Biochemist: The target is an anti-sigma factor antagonist from Flavobacteriales, possibly a single domain of it: MNLKFSTIIEGDCSIVMLSGKILSDGDIEGLSNHIDQLTNWKVIFDLSQLSHINSSGISVFVKTMTKCRINHGDLMITNPNKMISQLFEITKMNEVFTIQNSNEAALNQFK

The starting nanobody, numbered sequentially along its chain, is: EVQLVESGGGLVQAGGSLRLSCVASGIGASLDFVAWYRQPPGNERDWVATIVDDLVIYADSVKGRFTVSRDNAKNTLYLQMNSLEPEDTATYYCWDFDRNIWGQGTLVTVSS

Predicted starting complex, target first:
């Protein structure tokens, strides 16, 4: 497993901190199961410790965003590194995701 | 080794339609996260559309005229191009995000 994650609760928001790399379907499986068990629909994925993401990871982000929005919340992405930001720009996923420069900015926007 | 092969390009009159294909072949080939780009003669590649699972996003210049669809059984992605205009003239490429590979391209020429 190349991916680790942890979640903290801040008010009615879940902040899921991702660290390491998402290189294969096996790396994302635990995160997918964890997301299925969340009870908040205001979710922040903190990418500050994430160095790489693949199509399976982006797919999980899209599915999470959709589930949150259907339940009147949202997914916000924070702190992508330069390489991941460039991948979002090239694929235009930066127009799909709500991306913030900090967890505080994301929390403020949920207010 | 996975390869992408585009096809379906050709000469078409303005207002016409074409359907392009992008076929992924090789062991483990899939088209889960793919973008269509086009390169007009003498210009840089321009983004056309991205597909991730069931989500498709389009460049403003092609919205309402172009549609992306996928046939997973054939490992094929389609770009249906309707109401073609001369500015749509370009070589069209598909690009696989995970493998960072491009197809060879297929030329579309739209005459006025």
């Amino acid at each position: 497993m190349n991916l680790k994650f942890s979640t903290i609760i801040e008010g009615d928001c879940s902040i899921v901190m991702l660290s390491g790399k998402i290189l294969s379907d096996g790396d994302i499986e635990g995160l997918s199961n964890h997301i299925d068990q969340l009870t908040n629909w205001k979710v922040i994925f903190d990418l500050s410790q994430l160095s790489h993401i693949n199509s399976s990871g982006i797919s999980v982000f899209v599915k999470t965003m959709t589930k949150c929005r259907i339940n009147h919340g949202d997914l916000m992405i924070t702190n992508p590194n330069k390489m991941i930001s460039q991948l979002f720009e090239i694929t235009k996923m930066n127009e799909v995701f709500t991306i913030q420069n900090s967890n505080e900015a994301a929390l403020n926007q949920f207010k | 080794e996975v390869q992408l092969v585009e096809s379906g390009g050709g000469l078409v009159q303005a207002g016409g339609s074409l359907r392009l294909s992008c076929v992924a072949s090789g062991i483990g080939a899939s088209l889960d996260f793919v973008a269509w780009y086009r390169q007009p003669p003498g210009n840089e590649r321009d983004w056309v559309a991205t597909i991730v699972d069931d989500l498709v996003i389009y460049a403003d210049s092609v919205k309402g005229r172009f549609t992306v669809s996928r046939d997973n059984a054939k490992n094929t992605l389609y770009l249906q191009m309707n109401s073609l205009e001369p500015e749509d003239t370009a070589t069209y490429y598909c690009w696989d995000f995970d493998r960072n590979i491009w197809g060879q391209g297929t030329l579309v020429t739209v005459s006025s």

Structural biologist: All structures and binding effects here are computed, not measured.

Biochemist: What happens with T to R at position 50 and D to E at position 53, both in the nanobody's CDR2?

Structural biologist: The pair is computed to be strongly unfavorable. T50 hydrogen-bonds to the backbone of target T91, and D53 to target S59. Longer side chains may overshoot these partners, but the variant has no reliable placement to confirm that.

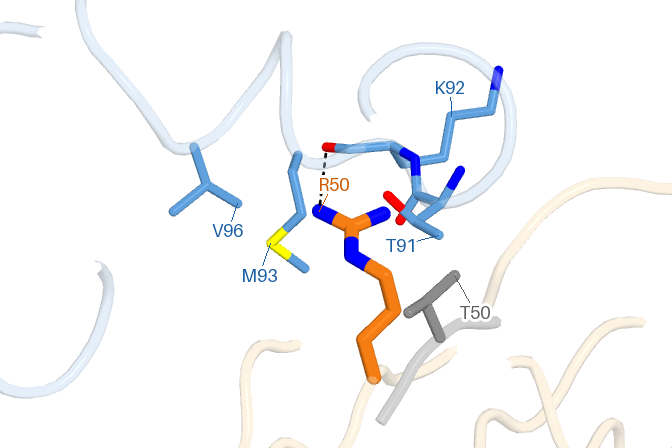
T to R at position 50 near target T91, K92 and M93, with the old side chain gray, the new one orange and target residues blue. Each close-up shows one of several predicted models, with close polar atoms joined by dashes; only those that persist from model to model count as bonds in the text.

Biochemist: And L to R at position 55, also in CDR2?

Structural biologist: That design is far less likely to bind, by the model. The binder's L55 rests against target V62, while the arginine variant settles nowhere convincingly. A charge probably suits that nonpolar contact poorly.

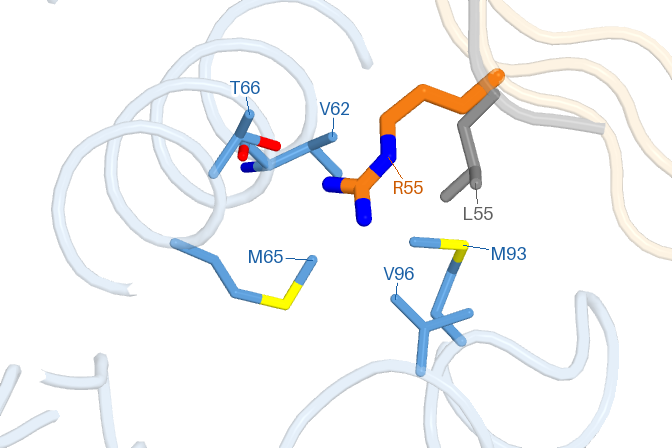
L to R at position 55, overlaid on the earlier pose, near target V62 and M93.

Biochemist: In CDR3, what about F to Y at position 97 with D to N at position 98?

Structural biologist: Together they are computed to be very unfavorable. F97 touches target N54, S55, I58, L87 and T91, and D98 hydrogen-bonds to the backbone and side chain of target S55. The variant's position is uncertain, and either the added hydroxyl or the lost charge could be responsible.

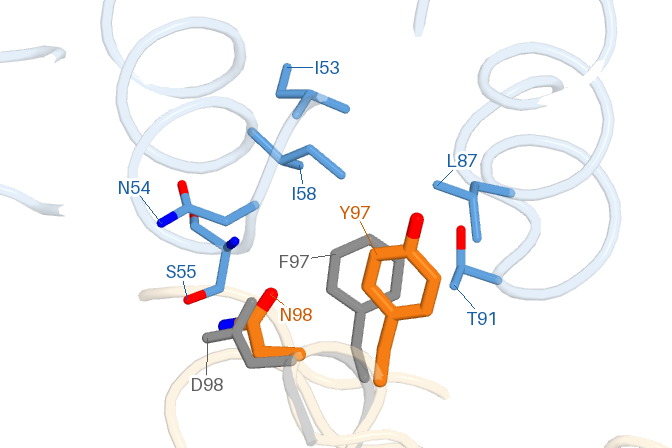
F to Y at position 97 and D to N at position 98, overlaid on the earlier pose, near target S55 and L87.

Biochemist: How does V to W at position 52 fare?

Structural biologist: By the model, binding becomes much less likely. This CDR2 valine lies against S59 on a target helix. With tryptophan no dependable complex emerges, perhaps because the rigid double ring cannot fit.

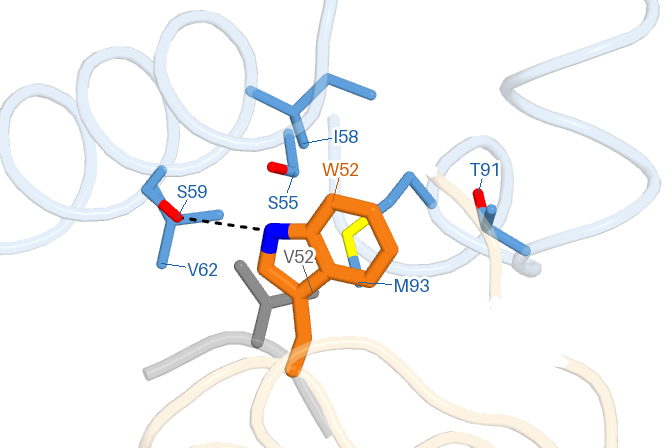
V to W at position 52 near target I58, S59 and V62.

Biochemist: Take F to Y at position 33, in CDR1, with I to T at position 57, in CDR2.

Structural biologist: The computed effect is strongly unfavorable. F33 meets target S55, I58, T91 and M93, while I57 meets target K92 and V96. Both mutations add hydroxyls at largely nonpolar contacts, a possible cost, though no trustworthy arrangement is available to inspect.

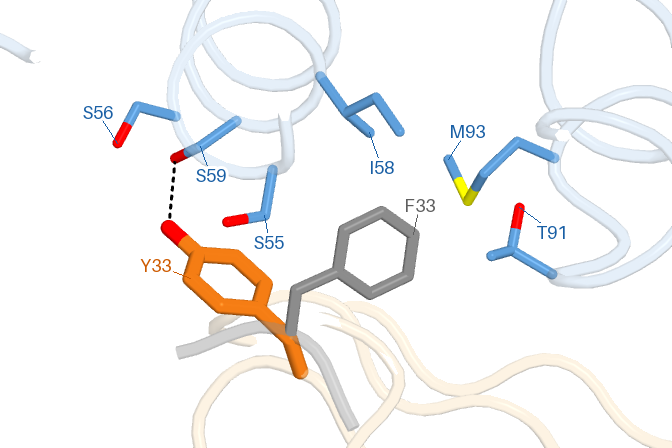
F to Y at position 33 near target S55, I58 and M93.

Biochemist: What about V to L at position 52?

Structural biologist: It is computed to be strongly favorable and gives the new working design. Leucine keeps valine's contact with target S59 and also reaches I58, while the binder's L55 gains target M93. A little extra nonpolar reach appears to fill the space better.

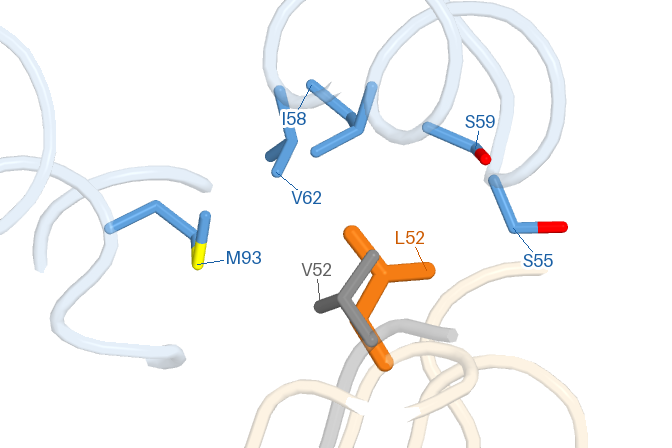
V to L at position 52 near target I58, S59 and M93.

Biochemist: From there, T to Q at position 50 and L to I at position 52?

Structural biologist: The result is far less likely to bind, by the model, and its placement is unresolved. Glutamine could disrupt T50's hydrogen bond and snug fit with target T91. Isoleucine, branching nearer the backbone, could miss target I58. The two effects cannot be separated.

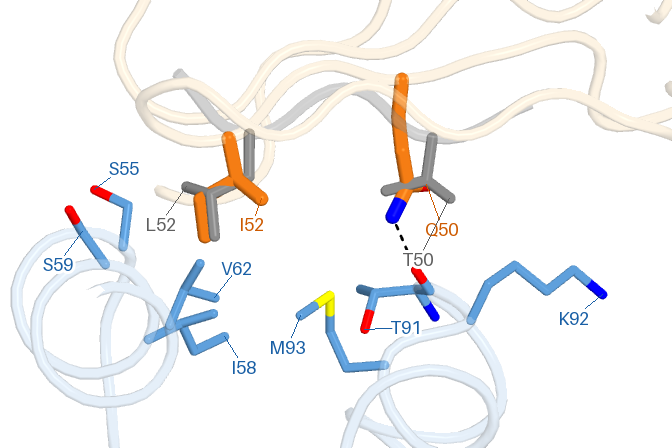
L to I at position 52 and T to Q at position 50 near target I58, S59 and T91.

Biochemist: And F to W at position 97?

Structural biologist: That mutation is computed to be highly unfavorable. Tryptophan retains target S55, I58 and T91 but loses N54 and L87. The binder's F33 also loses target I58, and its L55 loses M93, suggesting that the larger ring pushes the surfaces out of alignment.

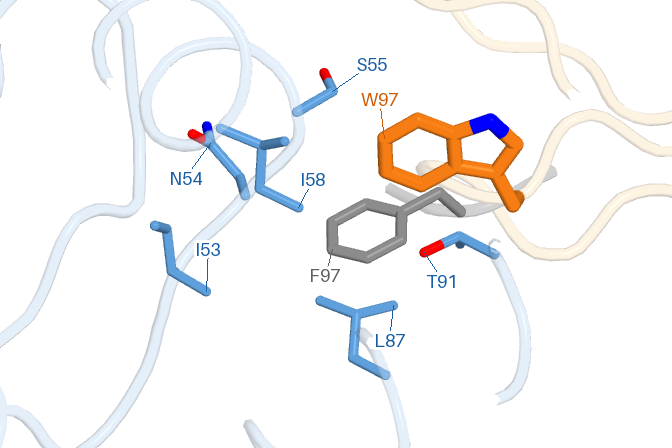
F to W at position 97 near target N54, I58 and L87.

Biochemist: What comes of D to R at position 32 with D to S at position 98?

Structural biologist: The model makes binding much less likely and cannot place the nanobody with confidence. D32 in CDR1 only grazes target S55, whereas D98 hydrogen-bonds to it. Serine may be too short to do likewise, although the charge reversal at 32 could also matter.

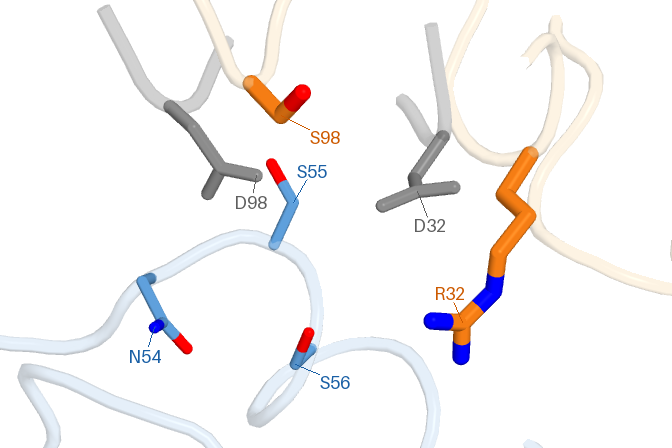
D to S at position 98 and D to R at position 32 near target N54, S55 and S56.

Biochemist: Consider L to K at position 52 with F to Q at position 97.

Structural biologist: This combination is computed to be very unfavorable, with no well-defined complex. The original side chains both touch target I58, and polar replacements plausibly make poor neighbors for it. This design does not distinguish their contributions.

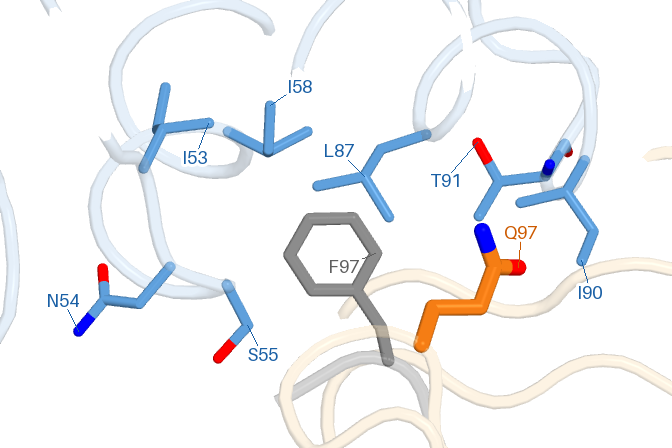
F to Q at position 97, overlaid on the earlier pose, near target I58, L87 and T91.

Biochemist: And T to R at position 50 with D to Y at position 98?

Structural biologist: Binding is far less likely, by the model. Compact hydrogen-bonding partners of target T91 and S55 both become bulky. Crowding is possible, but the geometry is too uncertain to tell.

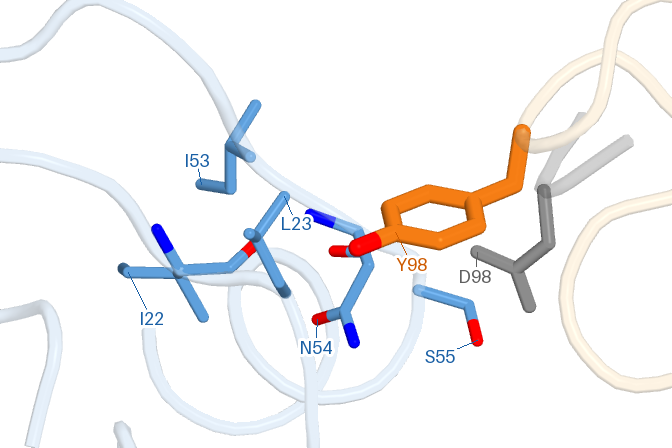
D to Y at position 98, overlaid on the earlier pose, near target N54 and S55.

Biochemist: In CDR1, what about L to T at position 31 and F to L at position 33?

Structural biologist: The pair is computed to be favorable, and both mutations enter the working design. Neither residue at 31 touches the target consistently. L33 keeps target S55, I58 and T91 but gives up M93. The contacts do not explain the gain, and neither mutation can take sole credit.

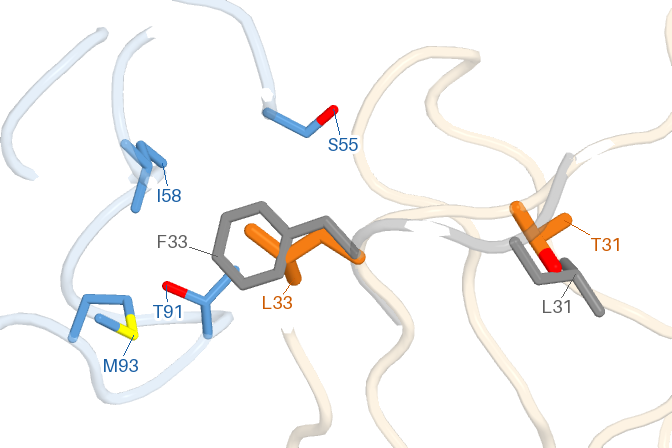
F to L at position 33 and L to T at position 31 near target S55, I58 and T91.

Biochemist: Then L to I at position 33?

Structural biologist: The design becomes much less likely to bind, by the model. Isoleucine holds target S55 and I58 but loses T91. The binder's W95 gains target L87, while its framework Y37 loses its packing against I90. With size unchanged, branching seems to matter.

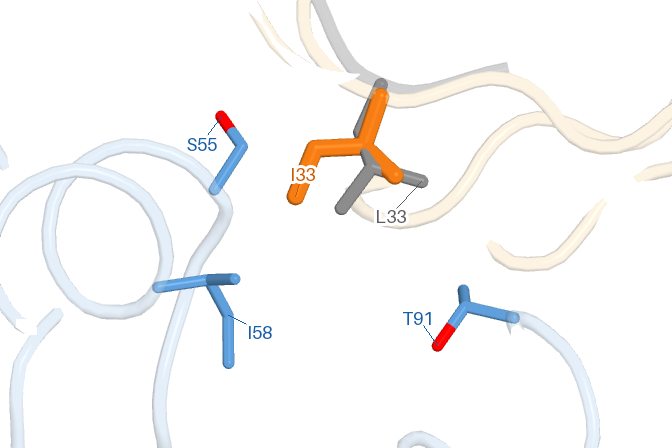
L to I at position 33 near target S55, I58 and T91.

Biochemist: How about L to H at position 33 with D to L at position 98?

Structural biologist: They are computed to be strongly unfavorable, leaving no credible bound arrangement. Histidine brings polarity where L33 meets target I58, and leucine's side chain cannot form D98's hydrogen bonds to target S55. Either could hurt.

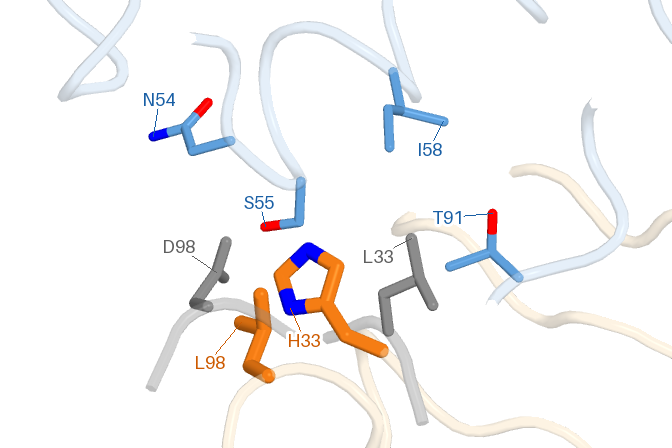
L to H at position 33 and D to L at position 98 near target S55 and I58.

Biochemist: And D to E at position 98 alone?

Structural biologist: By the model, it is far less likely to bind. Glutamate preserves the charge and the hydrogen bonds to target S55, but no longer nestles against that residue, and the binder's L33 loses target I58. The extra methylene may hold the partners apart.

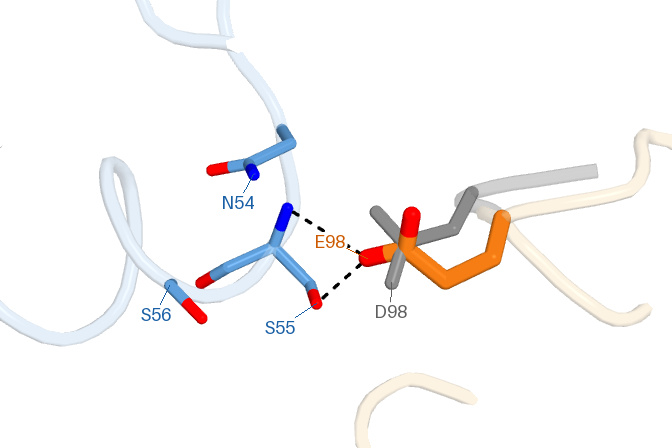
D to E at position 98 near target N54, S55 and S56.

Biochemist: What does L to K at position 52 do by itself?

Structural biologist: Its computed effect is highly unfavorable, and the binding geometry is undetermined. Leucine lies against target I58 and S59, where burying a charge is probably costly. Lysine could therefore explain the earlier result with glutamine at 97.

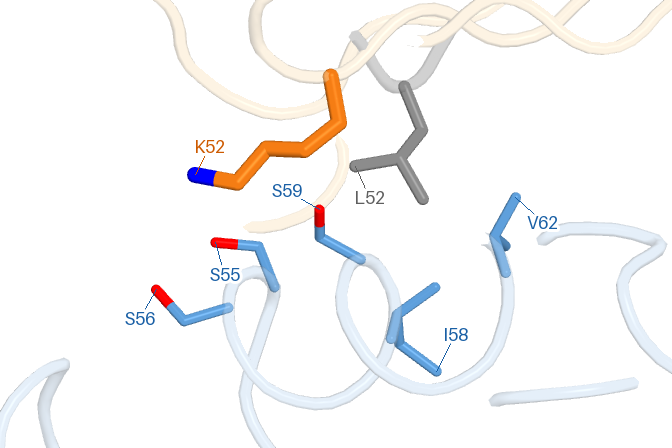
L to K at position 52 near target I58, S59 and V62.

Biochemist: What about T to L at position 31 with F to G at position 97?

Structural biologist: This design is more likely to bind, by the model, and becomes the working design. Position 31, leucine again, still has no lasting target contact. Glycine surrenders the ring's broad contacts and just brushes target L87. Meanwhile the binder's L52 gains target S55 and its W95 gains L87, though L33 loses I58. Removing the ring may let neighbors settle closer, but neither mutation is isolated.

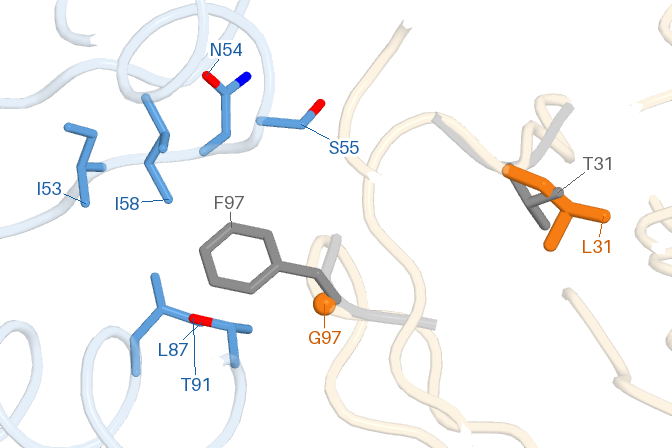
F to G at position 97 and T to L at position 31 near target S55, I58 and L87.

Biochemist: And L to V at position 33 with T to F at position 50?

Structural biologist: That pairing is computed to be very unfavorable, without a reliable placement. L33 and T50 both touch target T91. Valine may fall short of it, while phenylalanine adds bulk and removes the hydrogen-bonding hydroxyl.

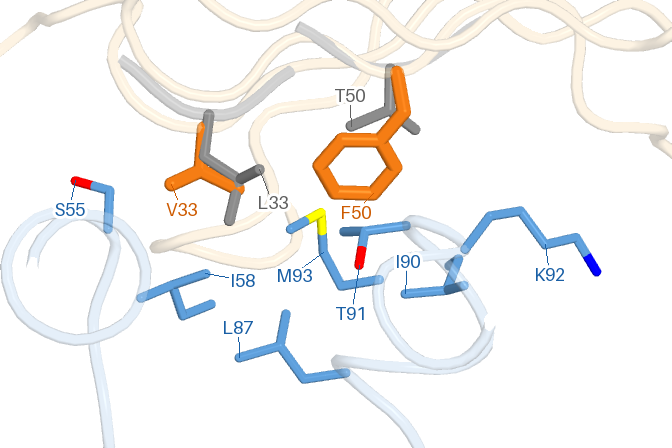
L to V at position 33 and T to F at position 50, overlaid on the earlier pose, near target S55 and T91.

Biochemist: What of T to W at position 50 with D to H at position 98?

Structural biologist: The model rates binding much less likely and finds no convincing complex. Rings replace the small side chains hydrogen-bonded to target T91 and S55, possibly disturbing either site.

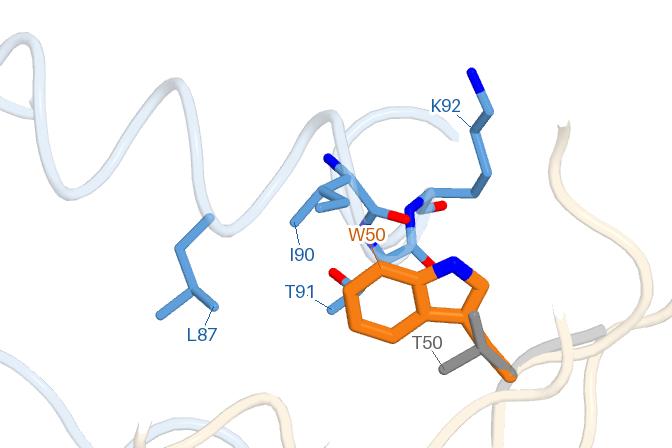
T to W at position 50, overlaid on the earlier pose, near target I90, T91 and K92.

Biochemist: Which design comes out best overall?

Structural biologist: The one carrying F to L at position 33, V to L at position 52 and F to G at position 97. It has a confidently predicted interface and is far more likely to bind than the start, by the model: EVQLVESGGGLVQAGGSLRLSCVASGIGASLDLVAWYRQPPGNERDWVATILDDLVIYADSVKGRFTVSRDNAKNTLYLQMNSLEPEDTATYYCWDGDRNIWGQGTLVTVSS

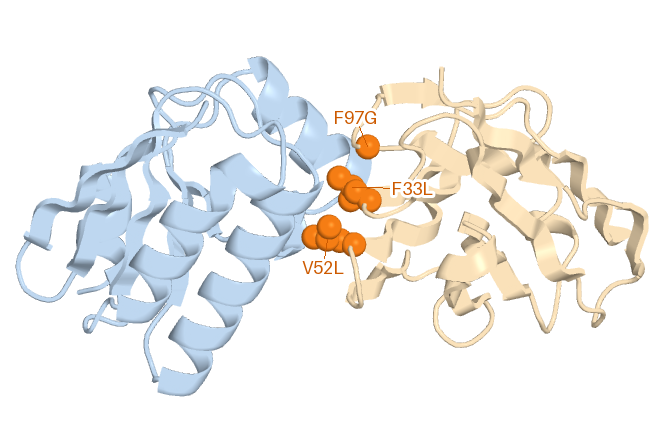
The final complex, with the target pale blue, the binder pale orange and side chains differing from the start as orange spheres.

Biochemist: So what does this target want from a binder?

Structural biologist: The predictions favor nonpolar side chains closely fitted to its helices: leucine at binder position 52 against target S55, I58 and S59, at 33 against S55 and T91, and at 55 against V62. Position 97 can do without a side chain, with binder W95 covering target L87, I90 and T91. Binder W47, I57 and W102, never varied alone, add contacts with target I90, K92 and V96.

Hydrogen bonds run from binder D98 to target S55, D53 to S59, T50 to the T91 backbone and Y37 to the I90 backbone. Aspartate is preferred over glutamate at 98, while the case for keeping T50 and D53 rests on paired mutations. The predictions argue against positive charge at 52 or 55, tryptophan at 52 or 97, and isoleucine at 33.